# A Nanobody Interface with a Microbacterium AIG2-like Protein

The starting design is a 115-residue nanobody that sits against a gamma-glutamylcyclotransferase AIG2-like domain-containing protein from Microbacterium, using all three CDR loops and part of its framework.

Target sequence: MADSGENLVFSYGTLLDADVQRAVFGRALDGDDDVLVGYTIDYIDVPDPRVFELSGKSVHPIIRPTASPLDKVVGKVLTLTDEELEAGDDYELSMYRRASVTLASGRTAWVYISTPEGDLRDSAD

Starting nanobody: QLQLVESGGGLVQAGGSMRLSCAASKNVAVLYVGWHRQAPGKQRELVAKIFFSTPEYADSVKGRFTISRDNTKNTVYLQMNSLKVEDTAVYYCAALNLSTNRLYWGQGTQVTVSS

Here is the predicted structure of the unmutated complex.
Amino acid sequence: MADSGENLVFSYGTLLDADVQRAVFGRALDGDDDVLVGYTIDYIDVPDPRVFELSGKSVHPIIRPTASPLDKVVGKVLTLTDEELEAGDDYELSMYRRASVTLASGRTAWVYISTPEGDLRDSAD
Amino acid sequence: QLQLVESGGGLVQAGGSMRLSCAASKNVAVLYVGWHRQAPGKQRELVAKIFFSTPEYADSVKGRFTISRDNTKNTVYLQMNSLKVEDTAVYYCAALNLSTNRLYWGQGTQVTVSS
Repeated sequence: MADSGENLVFSYGTLLDADVQRAVFGRALDGDDDVLVGYTIDYIDVPDPRVFELSGKSVHPIIRPTASPLDKVVGKVLTLTDEELEAGDDYELSMYRRASVTLASGRTAWVYISTPEGDLRDSAD
Repeated sequence: QLQLVESGGGLVQAGGSMRLSCAASKNVAVLYVGWHRQAPGKQRELVAKIFFSTPEYADSVKGRFTISRDNTKNTVYLQMNSLKVEDTAVYYCAALNLSTNRLYWGQGTQVTVSS
């Protein structure tokens, strides 16, 4: 069968949780272990006390590119249909960009890169 | 671009019941959703919250209010029973996406409990 609708997404966060996957995609996914080299995880303070009141969390993880091959983010590659990719984009709330990366395995995958002003963009731009 | 629209508020007699609805434009199943209220001259306070199937309540409403979620309608409800004059407030729906920790608010709906 043609590979149409097969989208690789590297995740290191809540999209790895089976309950989240069922809510977002309608199914749980096993994913394939992989590593994103040249990135590190930073934690941004979330200063609004009403966020803490709802979630119990006062920080938010993002990934940042570095110049060092010693920096790594461990995660999994999820294989998504086009519809599932759209659901993943909705879950990430269009505040992120999808960036194309090459993982330690050699696989090319999307990863969500958060920015304060970020919107999802078509790759053509 | 999560939008929240509250409905169901109005006038009710003390001892009565009312159900508020919060319709979300995105998948509500992965949101922390809370109902807050603000009475005249008071600070806004959380009265109930729900994440997946786990509700939590403020002590002042425990046993009288029930929060629930209908994922097929992307809607969260607050069932308010045994209403008291002290429950009079503007009720706000708030939602927080687990992935982004960004907080979204509805416009609010007025609940007025008359004695």

Residues are numbered sequentially along each chain, not by an antibody scheme. CDR1 touches target Ala23, Leu54, Ser55 and Tyr91, while CDR2 meets the helices carrying Val20 and Leu54. CDR3 spans the target from Arg50 to His60, Glu92 and Tyr96, and the framework rests against Arg50 and Glu53.

All structures and outcomes here are computed predictions, and real binding may differ. Each mutant is built on, and compared with, the best design so far, called the incumbent.

## CDR3 and its CDR1 neighbours

The Thr100Ile mutation seems to hurt predicted binding. Binder Thr100 lies against target Tyr96, whereas the mutant cannot be placed reliably. Isoleucine replaces a hydroxyl with extra hydrocarbon, so either bulk or lost polarity could be responsible.

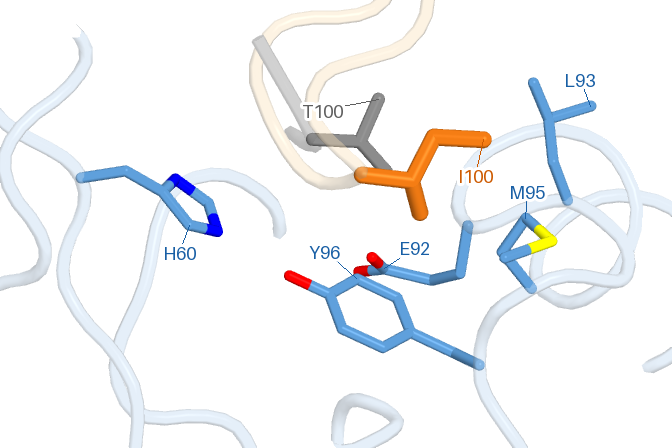
Thr100Ile near target Glu92, Met95 and Tyr96, with the old side chain gray, the new one orange and target residues blue. The close-ups each come from a single predicted structure, whose polar contacts are dashed; only those that persist from model to model count as bonds in the text.

Ser99Trp is predicted to destabilize the complex. Binder Ser99 touches target Tyr91 and hydrogen-bonds to Glu92, while its backbone bonds to His60 and Tyr96. No dependable arrangement emerges with tryptophan, whose indole probably overfills this closely bonded site.

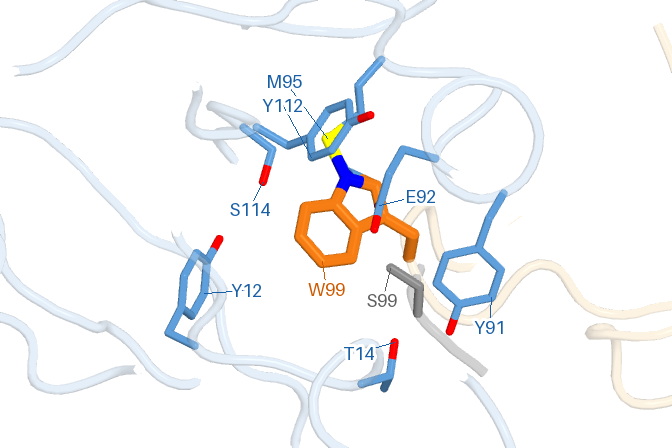
Ser99Trp beside target Thr14, Tyr91, Glu92 and Met95.

The Asn27Ser + Leu96Phe mutant looks like a worse binder than the incumbent in the prediction. Binder Asn27 hydrogen-bonds to the backbone of target Ala23, and binder Leu96 nestles against Val51, Leu54 and Ser55. The mutant's placement is uncertain, and neither mutation can be blamed alone.

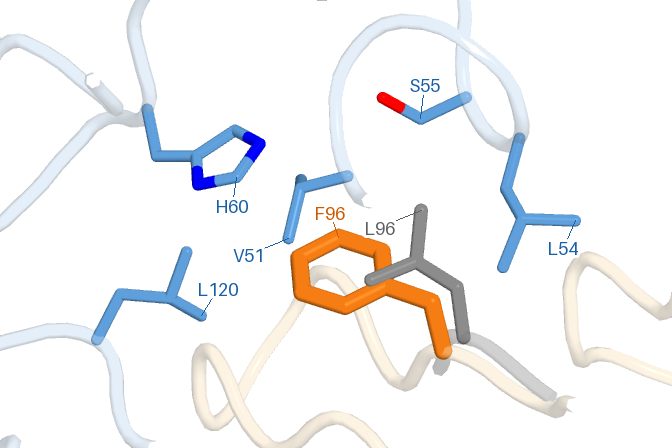
Leu96Phe among target Val51, Leu54 and Ser55.

Grafting Tyr32Asn onto the incumbent loosens its predicted grip. The binder's tyrosine covers target Leu54 and Ser55, a surface that a short amide probably cannot span, although the mutant's geometry is too doubtful to confirm this. The starting design remains the incumbent.

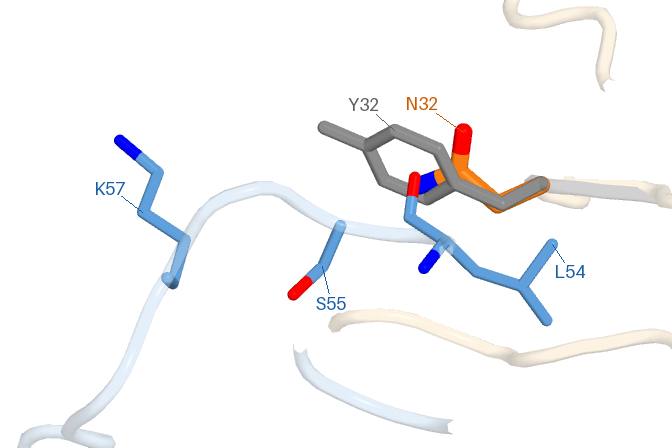
Tyr32Asn next to target Leu54, Ser55 and Lys57.

## The surfaces around target Val20 and His60

The Val30Ala + Asn101Tyr change seems to help predicted binding greatly. Binder residue 30 keeps target Tyr91 and exchanges Ala23 for Val20. Binder residue 101 trades a hydrogen bond to target His60 for broad packing against Val46, Lys57, His60 and Pro61, a surface suited to an aromatic ring. Binder Leu31 also reaches target Tyr91, and binder Thr100 reaches Glu92. The credit cannot be divided, and both mutations pass into the new incumbent.

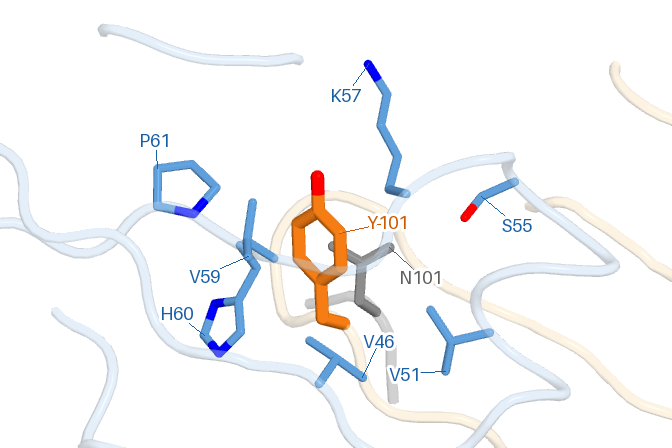
Asn101Tyr with target Val46, Lys57, His60 and Pro61.

## Around target Arg50 and Leu93

Ala94Leu leaves the modelled stability of the complex about the same. Binder Ala94 only grazes target Leu54, while leucine packs against both Leu54 and Arg50. Binder Arg44 gains contact with target Arg50, but binder His36 loses Leu54, so the changes may cancel. Alanine stays.

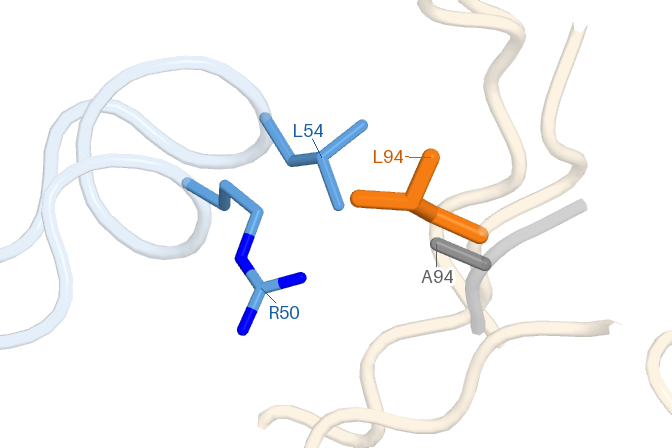
Ala94Leu beside target Arg50 and Leu54.

The Lys26Leu mutant is expected to bind neither better nor worse than the incumbent. Either side chain merely brushes target Asp90 and Leu93, apparently leaving little for leucine to bury. Lysine is retained.

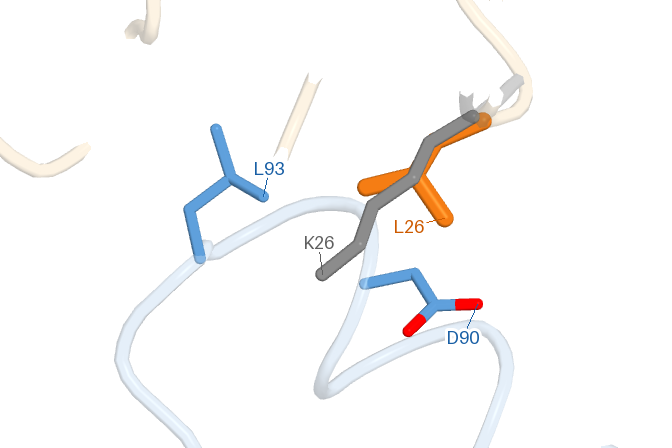
Lys26Leu near target Asp90 and Leu93.

Introducing Tyr104Leu sharply loosens the predicted grip. Binder Tyr104 rests on target Leu93, but leucine finds no lasting contact, and binder Thr100 parts from target Glu92. The ring's reach and breadth seem to matter more than hydrophobicity alone.

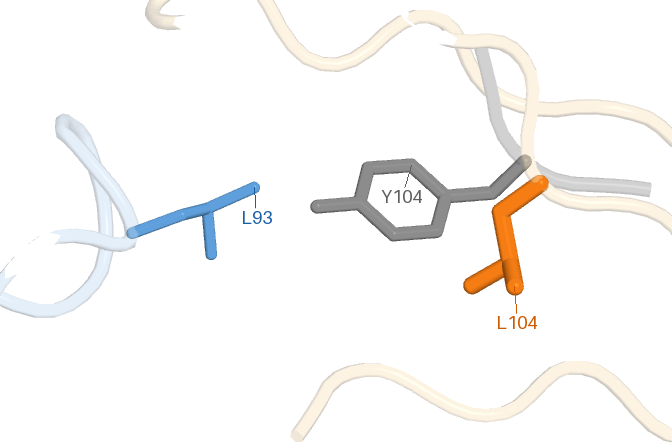
Tyr104Leu alongside target Leu93.

## The loops facing target Val20, Ala23 and Tyr91

The Phe52Pro + Leu98Phe change seems to hurt predicted binding badly. Binder Phe52 covers target Asp19 and Val20, whereas proline keeps only Asp19. Binder Phe98 presses on target Thr14, which leucine only skimmed. Despite gains at binder Tyr32 and Tyr101, the Asn27 hydrogen bond and packing by His36 and Thr100 disappear, suggesting a wider shift that either mutation could cause.

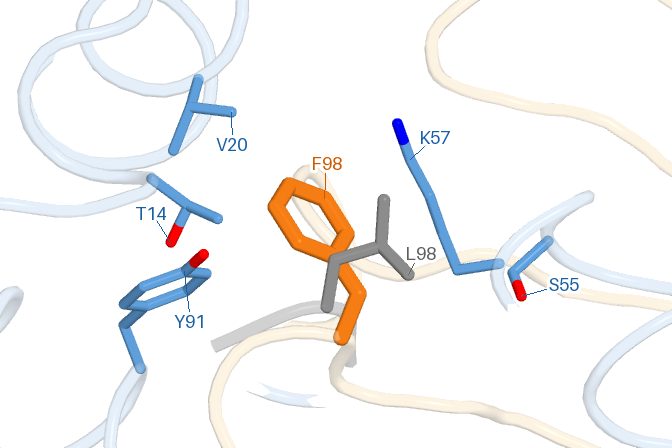
Leu98Phe among target Thr14, Ser55 and Lys57.

Ala30Pro is predicted to leave the complex about as stable as before. Proline keeps target Tyr91 and swaps Val20 for Ala23 and Val24, while binder Leu31 loses Tyr91. A compact ring appears tolerable, but alanine stays.

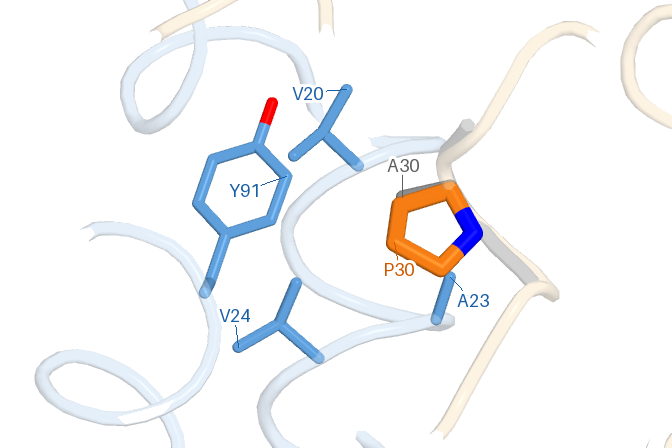
Ala30Pro with target Val20, Ala23, Val24 and Tyr91.

The Asn97Ser mutant looks like an equal of the incumbent in predicted binding. Binder Asn97 hydrogen-bonds to the backbone of target Tyr91 and touches Leu93, while serine hardly reaches either. The contacts do not explain why this costs so little. Asparagine is kept.

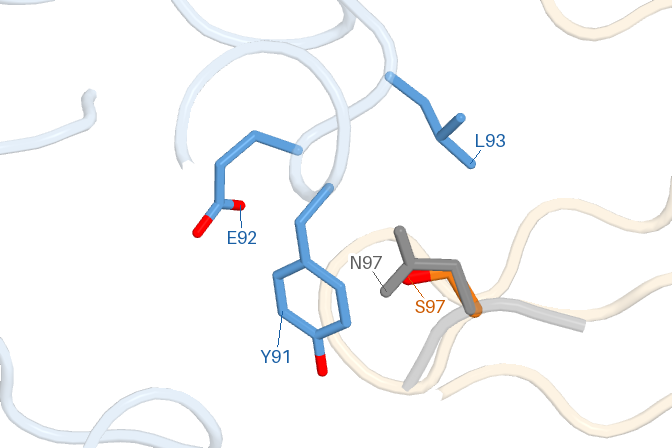
Asn97Ser beside target Tyr91, Glu92 and Leu93.

Placing Asn27Ile on the incumbent greatly weakens its modelled hold. Isoleucine's side chain cannot replace the amide's hydrogen bond to the backbone of target Ala23, and binder Leu31 also slips off target Tyr91. That bond may help position CDR1.

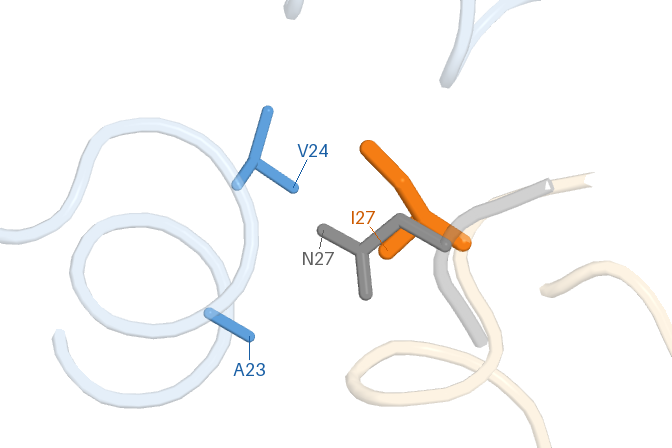
Asn27Ile near target Ala23 and Val24.

The Leu31Phe change seems to help predicted binding. Binder Leu31 touches target Tyr91, and phenylalanine keeps that contact while extending to Leu93. The broader ring plausibly covers more of this hydrophobic patch, and the mutant becomes the incumbent.

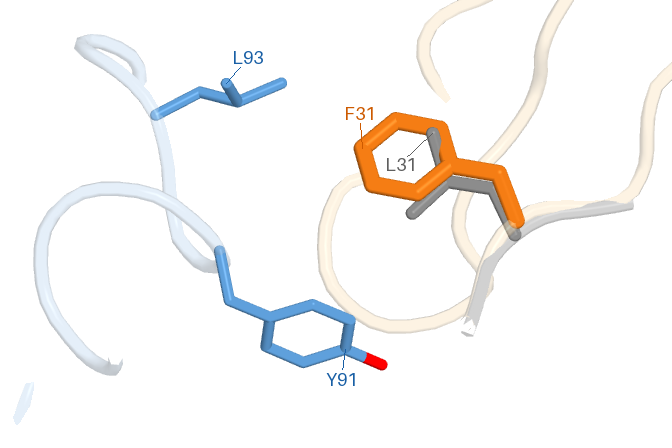
Leu31Phe alongside target Tyr91 and Leu93.

Asn97Asp + Leu98His is predicted to destabilize the complex severely. Binder Asn97 bonds to and packs against target Tyr91, while binder Leu98 lightly touches Thr14, Ser55, Lys57 and Tyr91. The mutant yields no trustworthy placement. Aspartate may be repelled by target Glu92, but histidine could equally be at fault.

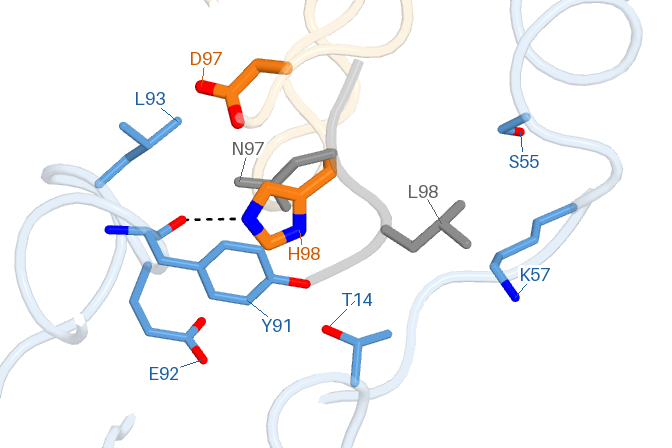
Asn97Asp + Leu98His among target Thr14, Lys57, Tyr91 and Glu92.

The Ala30Tyr mutant looks like a far worse binder in the prediction. Tyrosine keeps target Tyr91 and trades Val20 for Ala23 and Val24. Binder Leu98 and Tyr101 gain packing, but Phe31 loses target Tyr91 and Leu93, and binder Asn97 stops packing against Tyr91. Proline reaches the same partners without penalty, which points to bulk as the problem.

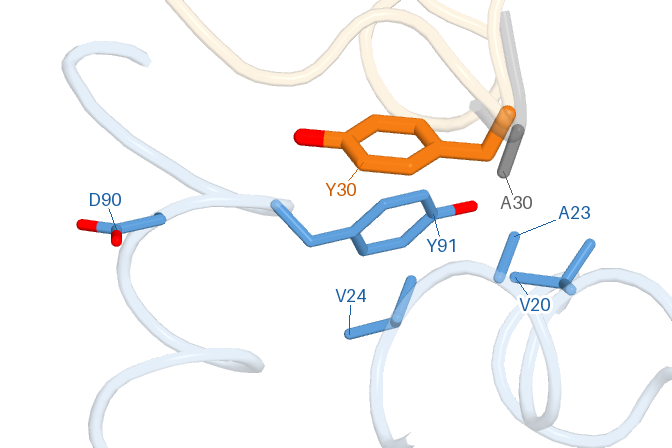
Ala30Tyr with target Val20, Ala23, Val24 and Tyr91.

Grafting Gly34Val + Ser99Val onto the incumbent markedly loosens its predicted grip. Binder Gly34 sits just within reach of target Leu54, and binder Ser99 touches Tyr91 and bonds to Glu92 and Tyr96. The mutant's position is unresolved. Crowding at either site or loss of the serine hydroxyl could account for the result.

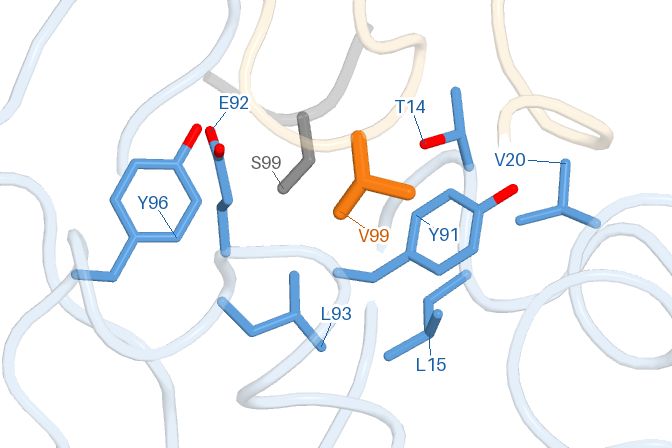
Ser99Val near target Tyr91, Glu92 and Tyr96.

The Ala30Phe change seems to hurt modelled binding greatly. Alanine fits against target Val20 and Tyr91, whereas phenylalanine gives no convincing complex. Since this ring lacks tyrosine's hydroxyl, aromatic bulk is the likelier shared difficulty.

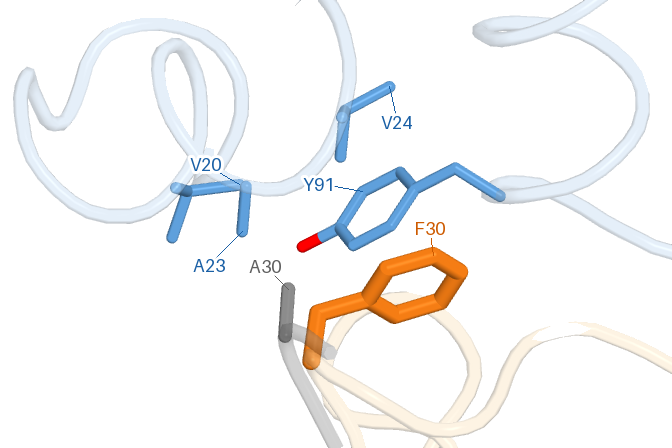
Ala30Phe beside target Val20, Ala23, Val24 and Tyr91.

## Target Leu54, Glu92 and the His60 strand

Tyr32Met + Thr100Glu is expected to destabilize the complex strongly. Methionine preserves contact with target Leu54 and Ser55. Binder residue 100 keeps target Met95 but moves from Glu92 to Leu93, perhaps because the carboxylates repel. Binder Phe31 loses target Tyr91, and binder His36 loses Leu54. The two mutations' effects cannot be separated.

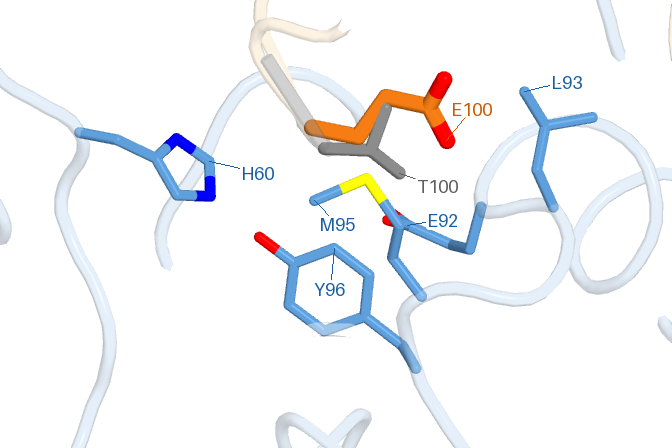
Thr100Glu among target Glu92, Leu93 and Met95.

The Phe51Tyr mutant looks like a better binder than the incumbent in the prediction. Neither ring makes sustained contact with the target, so the effect is probably indirect. Binder Tyr101 now packs against target Val59 and bonds to its backbone, and the backbone of binder Ser99 regains its bond to His60, although binder His36 loses target Leu54. The mutation is kept.

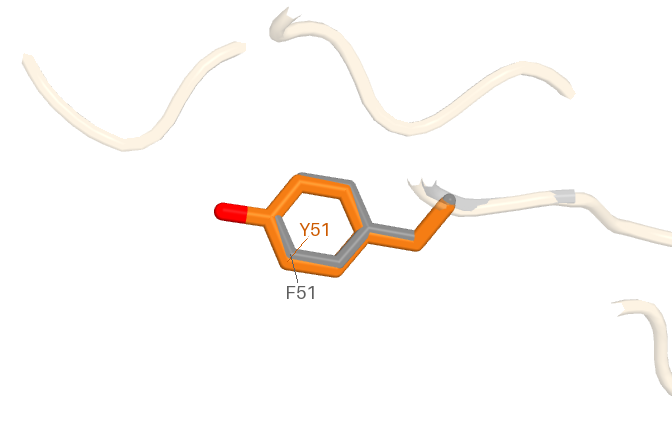
Phe51Tyr, with no target residue close enough to be drawn.

## The whole interface

The best design of the series carries Val30Ala + Leu31Phe + Phe51Tyr + Asn101Tyr. It is predicted to bind far better than the start, and its interface is modelled with confidence.

Final nanobody: QLQLVESGGGLVQAGGSMRLSCAASKNVAAFYVGWHRQAPGKQRELVAKIYFSTPEYADSVKGRFTISRDNTKNTVYLQMNSLKVEDTAVYYCAALNLSTYRLYWGQGTQVTVSS

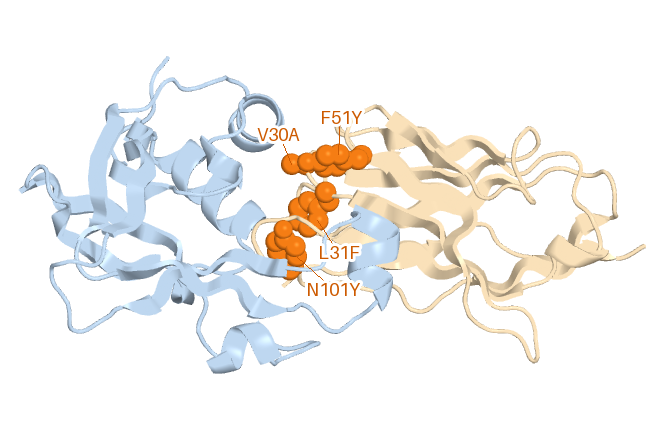
The final complex, with the target pale blue, the binder pale orange and side chains that differ from the start as orange spheres.

The predictions favor aromatic rings on the target's hydrophobic patches: binder Phe31 and Tyr104 on Leu93, and binder Tyr32 on Leu54 and Ser55. They also favor binder Tyr101 along the target's His60 strand, although its benefit is seen only together with Ala30. Tyrosine is preferred to phenylalanine at binder position 51, apparently for indirect reasons.

Between these rings, the predictions favor compact or polar binder residues: alanine or proline at position 30, Asn27 bonding to the backbone of target Ala23, and Ser99 and Thr100 beside target Glu92. They disfavor aromatic bulk at binder positions 30 and 99, isoleucine at 27 or 100, and shrinking the rings at 32 and 104. Acidic side chains near target Glu92 also look risky, though that evidence comes only from paired mutations.